# Editing a minibinder against nitrogen regulation protein NR(II)

The target is nitrogen regulation protein NR(II) from Enterobacterales.

Target sequence: MATGTQPDAGQILNSLINSILLVDDELAVHYANPAAQQLLAQSARKLFGTPLPELLSYFSLNIGLMRESLEAGQGFTDNEVTLVIDGRSHILSLTAQRLPDNFILLEMARWITSAA

Starting binder sequence: SEEERKRKEKLLKILEEAAEKAKKLYEEKKGDSPEAKEKTGEILQELVGKIAPSEEEAKAYMEKVKKMAETMGPKFALIFLQGLVRRVQRELEQ

The predicted pose of the binder on its target:
């Protein structure tokens, strides 16, 4: 008897609450879901069209390495990205993948430690 | 396990159906009109209803989806759903 619940559906539902950004090759934000807007502490009006690095006072992501991986047809993952915005520091797991029309899908999940 | 694989295959079909609806809507409207955003929201709400394990959980996610739909038109919904489809496909390949 399978005792597994529905972790696959739960993971998809959690993606609706993870921070999702759609950016172009200049990292300009074309879409940010509500979780991403909360993470970035920015209104949609200020966020959209702005290159992501311009929104942050610190961003540990190696953008060059990410671009090389995506150009090679690979996904990119960095499990320990630090970003600072509005004086708030976050450590996140970030994944990136190339999508049609030259979009890049960024998904960021908070790195949960013992602080909870 | 074989049952976990079948559940993921069912989930994949549901996601692919949602992505196809978003694709057709994008091809028909091509814009971010209030009507297009409303129909995008219907696609995402239907998805939540099909995959949530209970009515109580569906209700909780539905509020978040409604907020998301206020900012999402058919193009971005299609792109997001395609990302979810690719994620489940990768999990099936493991």
């Amino acid at each position: 008897m399978a005792t597994g619940t529905q972790p696959d559906a739960g993971q998809i539902l959690n993606s609706l609450i993870n921070s999702i950004l759609l950016v172009d090759d200049e990292l300009a934000v074309h879409y940010a879901n509500p979780a991403a807007q909360q993470l970035l502490a920015q209104s949609a009006r200020k966020l959209f069209g702005t290159p992501l690095p311009e929104l942050l006072s610190y961003f540990s992501l190696n953008i060059g390495l990410m671009r090389e991986s995506l150009e090679a047809g690979q996904g990119f993952t960095d499990n320990e990205v630090t970003l600072v915005i509005d004086g708030r520091s976050h450590i996140l797991s970030l994944t990136a993948q190339r999508l049609p029309d030259n979009f890049i899908l960024l998904e960021m999940a908070r790195w949960i430690t013992s602080a909870a | 396990s074989e049952e976990e694989r079948k559940r993921k295959e069912k989930l994949l079909k549901i996601l692919e159906e949602a992505a196809e609806k978003a694709k057709k809507l994008y091809e028909e409207k091509k814009g971010d009109s209030p009507e297009a955003k409303e129909k995008t929201g219907e696609i995402l709400q239907e998805l939540v209803g099909k995959i949530a394990p209970s009515e109580e959980e569906a209700k909780a996610y539905m509020e978040k989806v409604k907020k998301m739909a206020e900012t999402m038109g058919p193009k971005f919904a299609l792109i997001f759903l395609q990302g979810l489809v690719r994620r489940v496909q990768r999990e099936l390949e493991q």

All structures and outcomes here come from computing and comparing predicted complexes, and none is measured.

## Design 1: I51L

Q: My colleague thinks that I51L makes the binder hold the target more poorly than the starting baseline does. Is that true?

A: No, it is predicted to bind more strongly. In the binder's second helix, I51 rests against target I12 and L13. Leucine keeps both contacts and also reaches target A9, perhaps because it branches farther from the backbone. I51L joins the baseline.

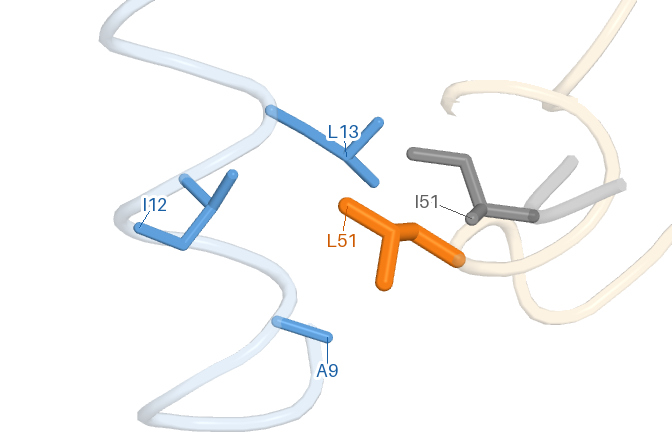
I51L beside target A9, I12 and L13, with the old side chain in gray, the new one in orange and target residues in blue. Throughout, dashed lines are the polar contacts of just the one model drawn; only those that persist from model to model count as bonds in the text.

## Design 2: G83T

Q: How would you describe the impact of G83T on binding?

A: Negative, according to the prediction. G83, in the binder's fourth helix, makes a backbone hydrogen bond to target Q97. Threonine trades this for contact with target L105. Binder Y61 gains a hydrogen bond to target N14, but binder F76 and I79 both lose target F103, and F76 also loses target H30. The added side chain probably keeps the helix from settling closely. The baseline keeps glycine.

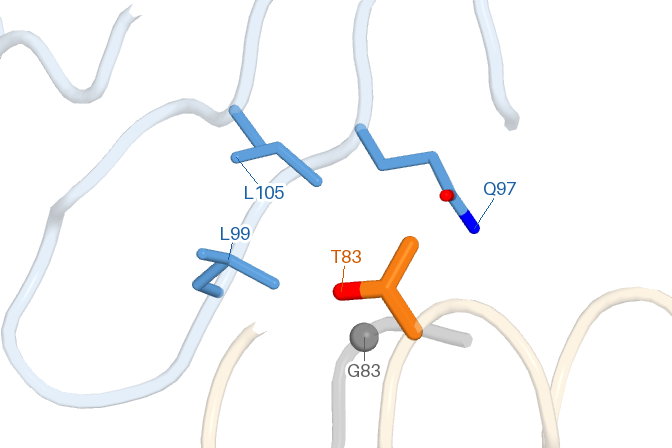
G83T with target Q97, L99 and L105.

## Design 3: A69G

Q: Is it correct to say that the A69G design outperforms the baseline in binding the target?

A: Yes, it is predicted to do so. Position 69 lies in the binder's third helix, where neither alanine nor glycine makes a lasting contact with the target, so the contacts do not explain the gain. A69G is carried forward alongside I51L.

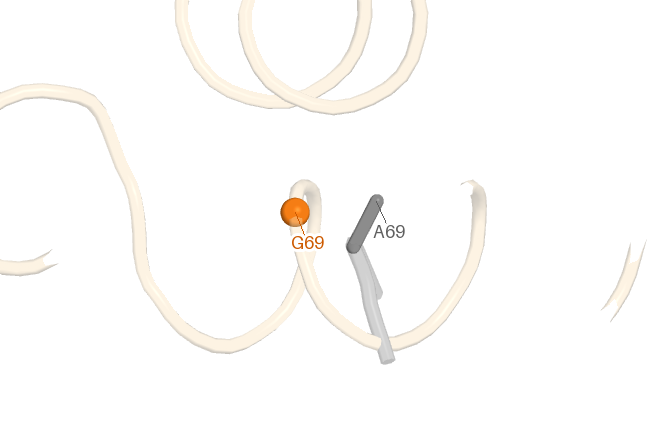
A69G, with no target residue near enough to be drawn.

## Design 4: M68Q

Q: Should M68Q be avoided?

A: Yes, predicted binding drops. M68, in the binder's third helix, lies against target L16 and forms a backbone hydrogen bond to target Y31. Glutamine gives up both to touch and hydrogen-bond with target N33. Elsewhere, binder Y61 gains a hydrogen bond to target N14, and binder F76 loses target H30. The new polar contacts apparently fail to repay the lost nonpolar packing, and M68 stays.

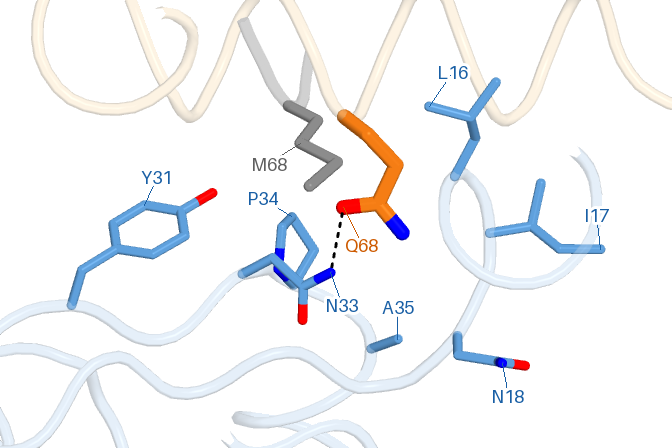
M68Q among target residues including L16, Y31 and N33.

## Design 5: F76S

Q: Does F76S improve complementarity at the interface with the target?

A: No, modelled binding becomes far worse. From the binder's fourth helix, the F76 ring nestles among target L22, H30, Y31 and F103, whereas serine only grazes Y31. Binder I79 picks up target L22, but binder T71 loses its packing against target Y31. A small polar side chain probably leaves this largely hydrophobic patch unfilled. The baseline keeps F76.

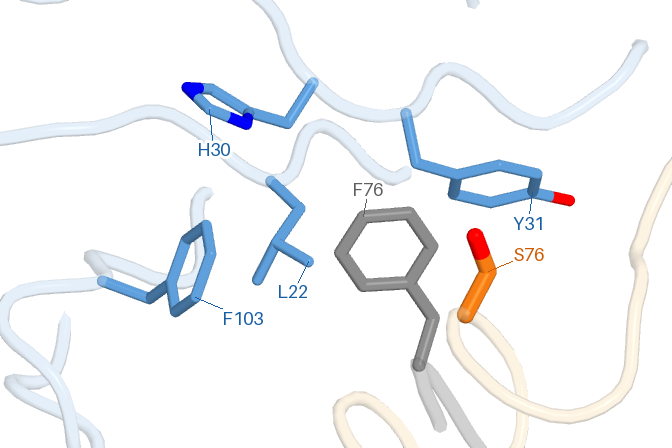
F76S with target L22, H30, Y31 and F103.

## Design 6: L15N

Q: A colleague expects the L15N design to bind more poorly than the baseline. Do you agree?

A: Yes, it is predicted to bind far more poorly. L15, in the binder's first helix, contacts target I12. With asparagine there is no reliable placement of the binder on the target, so new contacts cannot be read. A polar amide may disrupt packing against the target, among the binder's own helices, or both. L15 is retained.

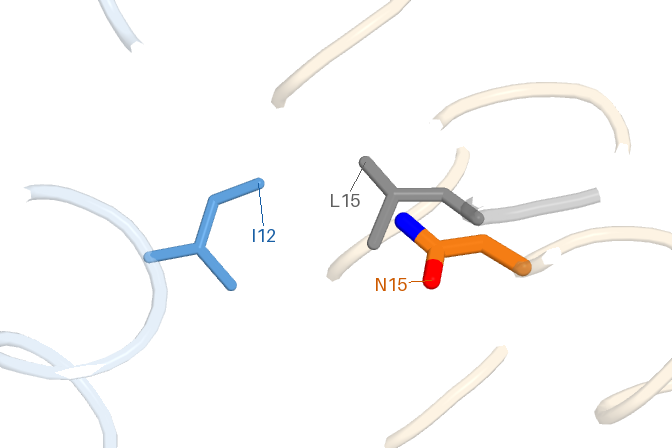
L15N near target I12.

## Design 7: R86Q

Q: What impact would you expect R86Q to have on binding?

A: A negligible one, the prediction suggests. R86, in the binder's fourth helix, leans on target P100, while glutamine only brushes the target stretch from Q97 to P100. Neither the arginine's charge nor its packing seems to matter much. The edit is not carried forward.

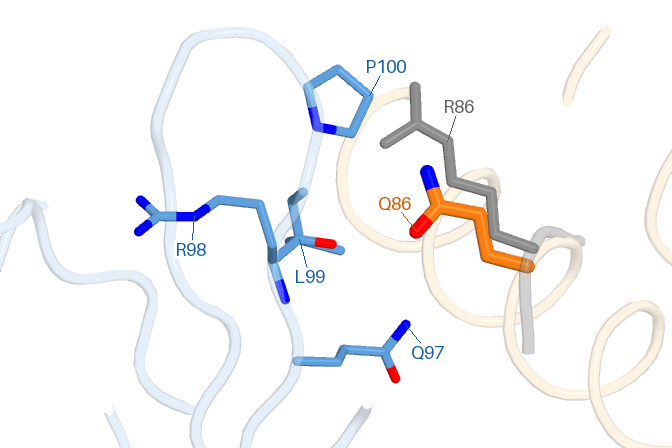
R86Q alongside target Q97, R98, L99 and P100.

## Design 8: G83R

Q: Would it be accurate to say that the G83R design outperforms the baseline?

A: No, its predicted binding falls far short. Binder G83 hydrogen-bonds through its backbone to target Q97, but with arginine the complex cannot be modelled with confidence. Both threonine and arginine do worse than glycine, the larger one by more, which suggests that there is little room for a side chain here. G83 stays.

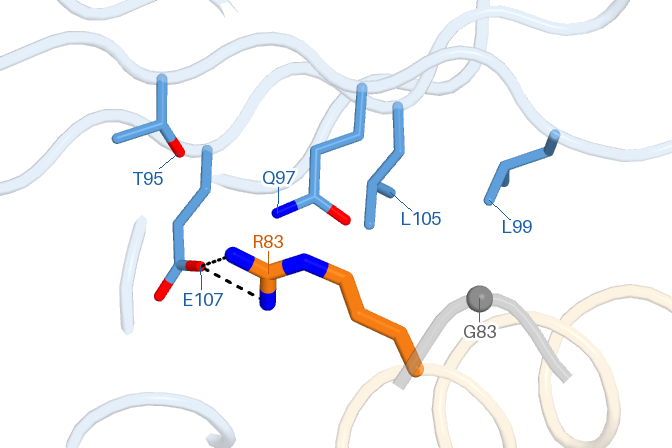
G83R with target T95, Q97, L99, L105 and E107.

## Design 9: L51I

Q: Is L51I an edit to avoid?

A: Not necessarily; it is predicted to be neutral. Restoring isoleucine to the binder's second helix drops the contact with target A9 and preserves those with I12 and L13. The baseline has acquired A69G since the first design, but the contacts do not explain why undoing an earlier gain costs so little. Leucine remains.

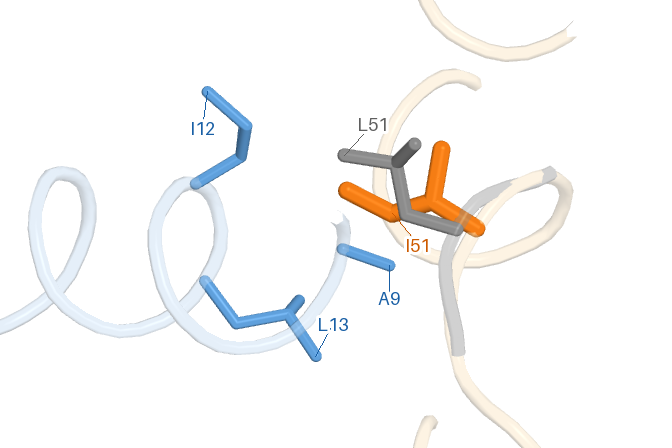
L51I beside target A9, I12 and L13.

## Design 10: E91A

Q: Does E91A make the binder a better match for the target surface?

A: Yes, predicted binding improves. E91, in the binder's fourth helix, holds a negative charge near the equally negative target D8. Alanine removes that charge and sits against target P7. Binder R87 now also touches P7, and binder K8 gains a hydrogen bond to target Q6. Relieving the repulsion plausibly lets this target loop settle against the binder. E91A joins I51L + A69G in the baseline.

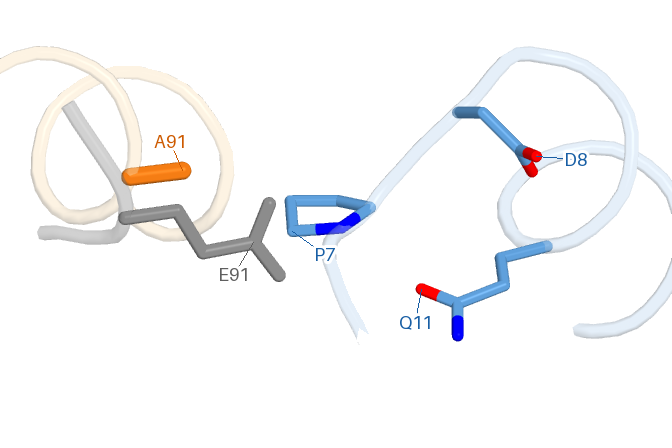
E91A with target P7, D8 and Q11.

## Design 11: K64R

Q: My colleague suspects that K64R weakens binding relative to the baseline. What is your opinion?

A: Computed binding is comparable. K64, in the binder's third helix, lies along target I17. Arginine keeps that contact and adds a hydrogen bond to the I17 backbone. Meanwhile binder L44 gains target L16, and binder L51 loses target L13. These changes may roughly cancel, and the baseline keeps lysine.

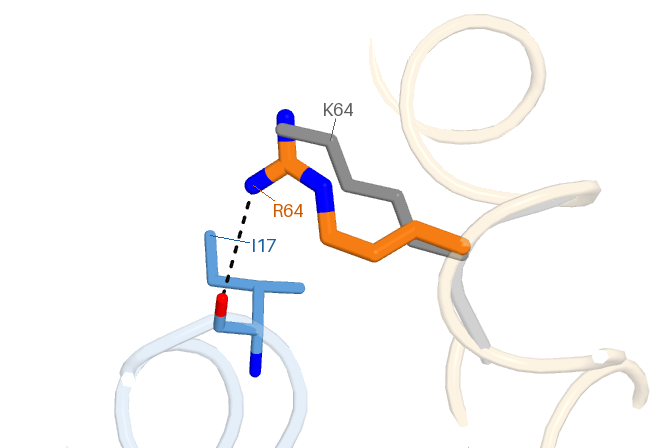
K64R next to target I17.

## Design 12: F76L

Q: How would you judge the effect of F76L on binding?

A: Most likely negative, going by the prediction. Leucine still meets target L22, Y31 and F103 but misses H30, which phenylalanine reaches, and binder K64 loses target I17. The setback is milder than with serine, suggesting that a nonpolar side chain does part of the job while a broad aromatic ring covers the patch more fully. F76 stays.

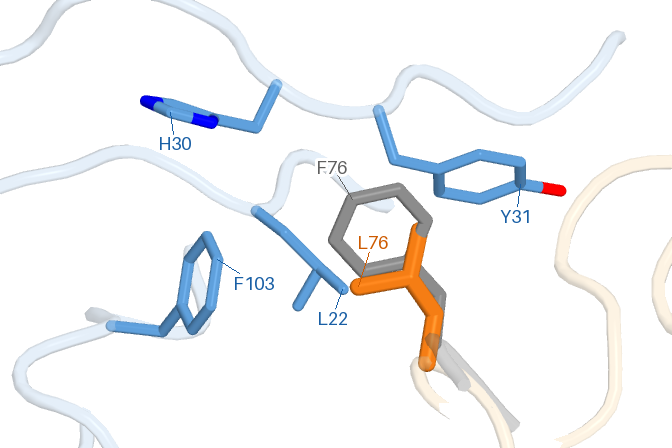
F76L among target L22, H30, Y31 and F103.

## Design 13: R87N

Q: Is it correct that the R87N design binds the target better than the baseline?

A: No, it is predicted to underperform. R87, in the binder's fourth helix, touches target P7, hydrogen-bonds to target S15 and Q97, and forms a salt bridge with target E107. Asparagine retains only the bond to Q97, and binder G83 loses its own bond to that residue. The short, neutral amide seems to lack the reach and charge this network needs. R87 is kept.

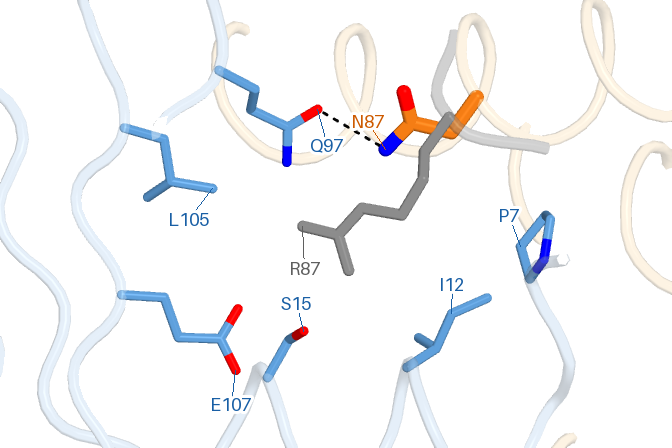
R87N with target residues including P7, S15, Q97 and E107.

## Design 14: R86Q

Q: With E91A now in the baseline, should R86Q be avoided?

A: Not necessarily; the computed effect is again neutral. Binder R86 now has no persistent target partner, and glutamine merely skims target R98 and P100. Binder R90 loses its hydrogen bond to the backbone of target G73 without evident cost. Position 86 looks peripheral, and the baseline is unchanged.

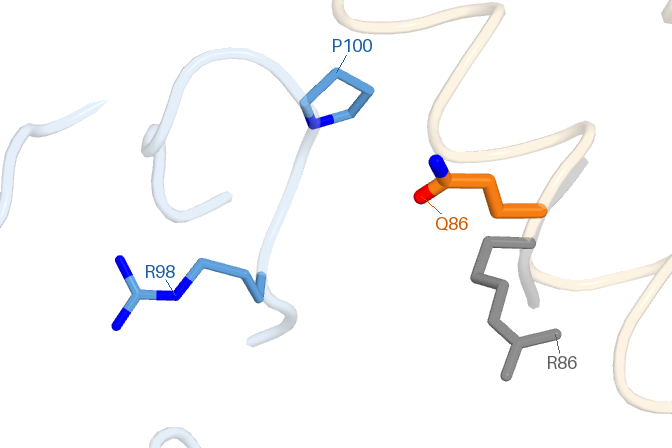
R86Q near target R98 and P100.

## Design 15: L51I

Q: Does L51I improve complementarity in the baseline that carries E91A?

A: No, predicted binding is essentially unchanged. Isoleucine again holds target I12 and L13 without reaching A9, and binder K8 loses its hydrogen bond to target Q6. Two neutral reversals suggest that leucine's early advantage depends on context and that the A9 contact is dispensable. The baseline keeps L51.

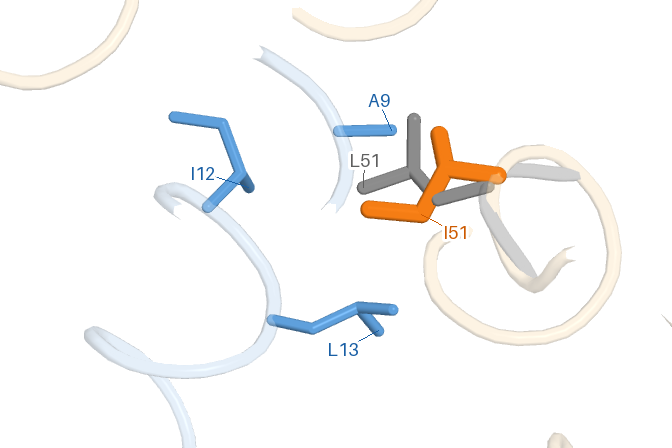
L51I with target A9, I12 and L13.

## Design 16: K8R

Q: Is it true, as my colleague believes, that the K8R design binds more poorly than the baseline?

A: No, the two are predicted to bind comparably. K8, in the binder's first helix, touches and hydrogen-bonds to target Q6. Arginine still touches Q6 but bonds to the backbone of target P7 instead, while binder R90 loses its bond to target G73. Either long, positive side chain appears to suit the target loop around Q6. K8 remains.

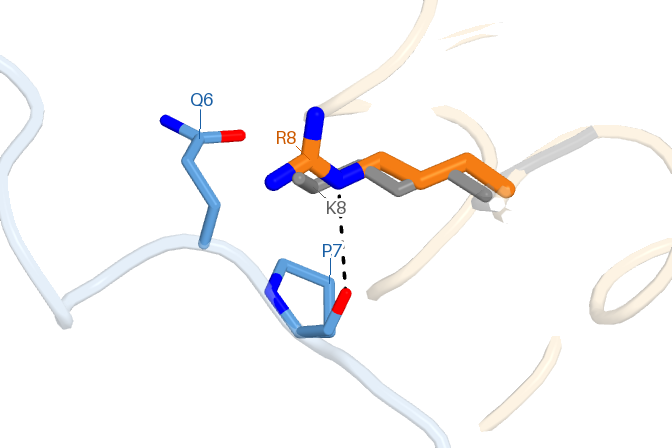
K8R beside target Q6 and P7.

## Design 17: R87E

Q: How would you describe the impact of R87E on binding?

A: It is expected to be negative. Glutamate makes only glancing contact with target P7 and Q97, giving up arginine's hydrogen bonds and its salt bridge to target E107. Binder G83 and R90 lose their bonds to target Q97 and G73, respectively, although binder R86 regains target P100. Since neutral asparagine also does worse, the lost network is the likely cause, with repulsion from target E107 possibly contributing. R87 stays.

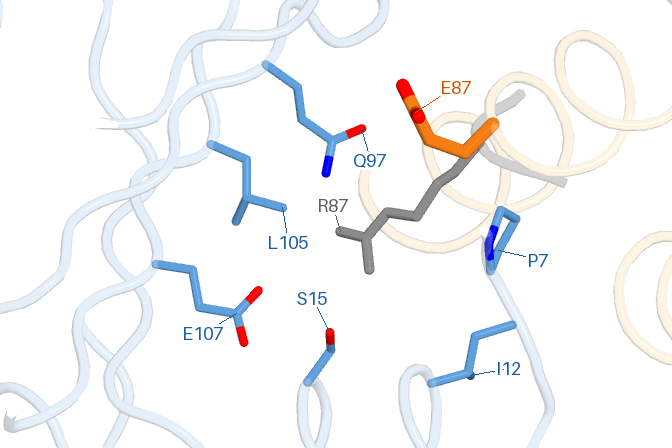
R87E among target residues including P7, S15, Q97 and E107.

## The final design and what the target wants

The best design overall is I51L + A69G + E91A. Its predicted binding is far better than that of the starting binder, and its interface is modelled with confidence.

Final binder sequence: SEEERKRKEKLLKILEEAAEKAKKLYEEKKGDSPEAKEKTGEILQELVGKLAPSEEEAKAYMEKVKKMGETMGPKFALIFLQGLVRRVQRALEQ

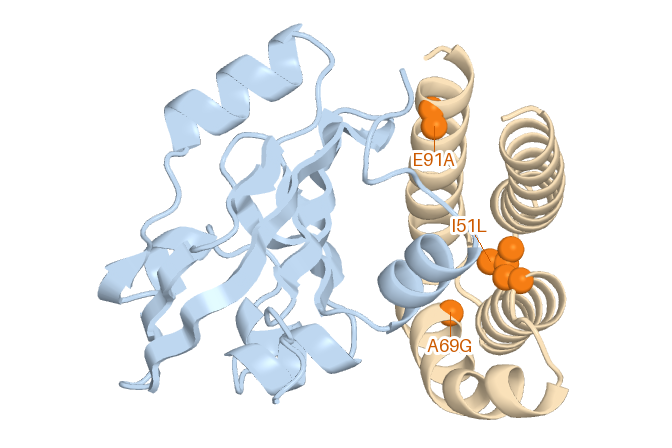
The whole final complex, with the target in pale blue, the binder in pale orange and the side chains that differ from the start as orange spheres.

The predictions favor a nonpolar face against the target helix bearing I12, L13, L16 and I17. Binder L15, L51 and M68 belong to this face, and polar amides at 15 or 68 are disfavored, sharply so at 15. Position 51 accepts leucine or isoleucine in the later baselines. Binder L11, Y61, F80 and L84 also line this helix, though no edit tests them. At the patch formed by target L22, H30, Y31 and F103, phenylalanine at binder position 76 is preferred to leucine and greatly preferred to serine.

Around these patches, the predictions favor arginine at binder position 87 to link target S15, Q97 and E107, glycine at 83 where space appears tight, and alanine over glutamate at 91, near target D8. Glycine at binder position 69 is also favored, for reasons the contacts leave open. Lysine and arginine do about equally well at binder positions 8 and 64, as do arginine and glutamine at 86. The changes to avoid, as modelled, are polar replacements at 15, 68 and 76, added bulk at 83, loss of the long positive side chain at 87, and negative charge facing target D8 or E107.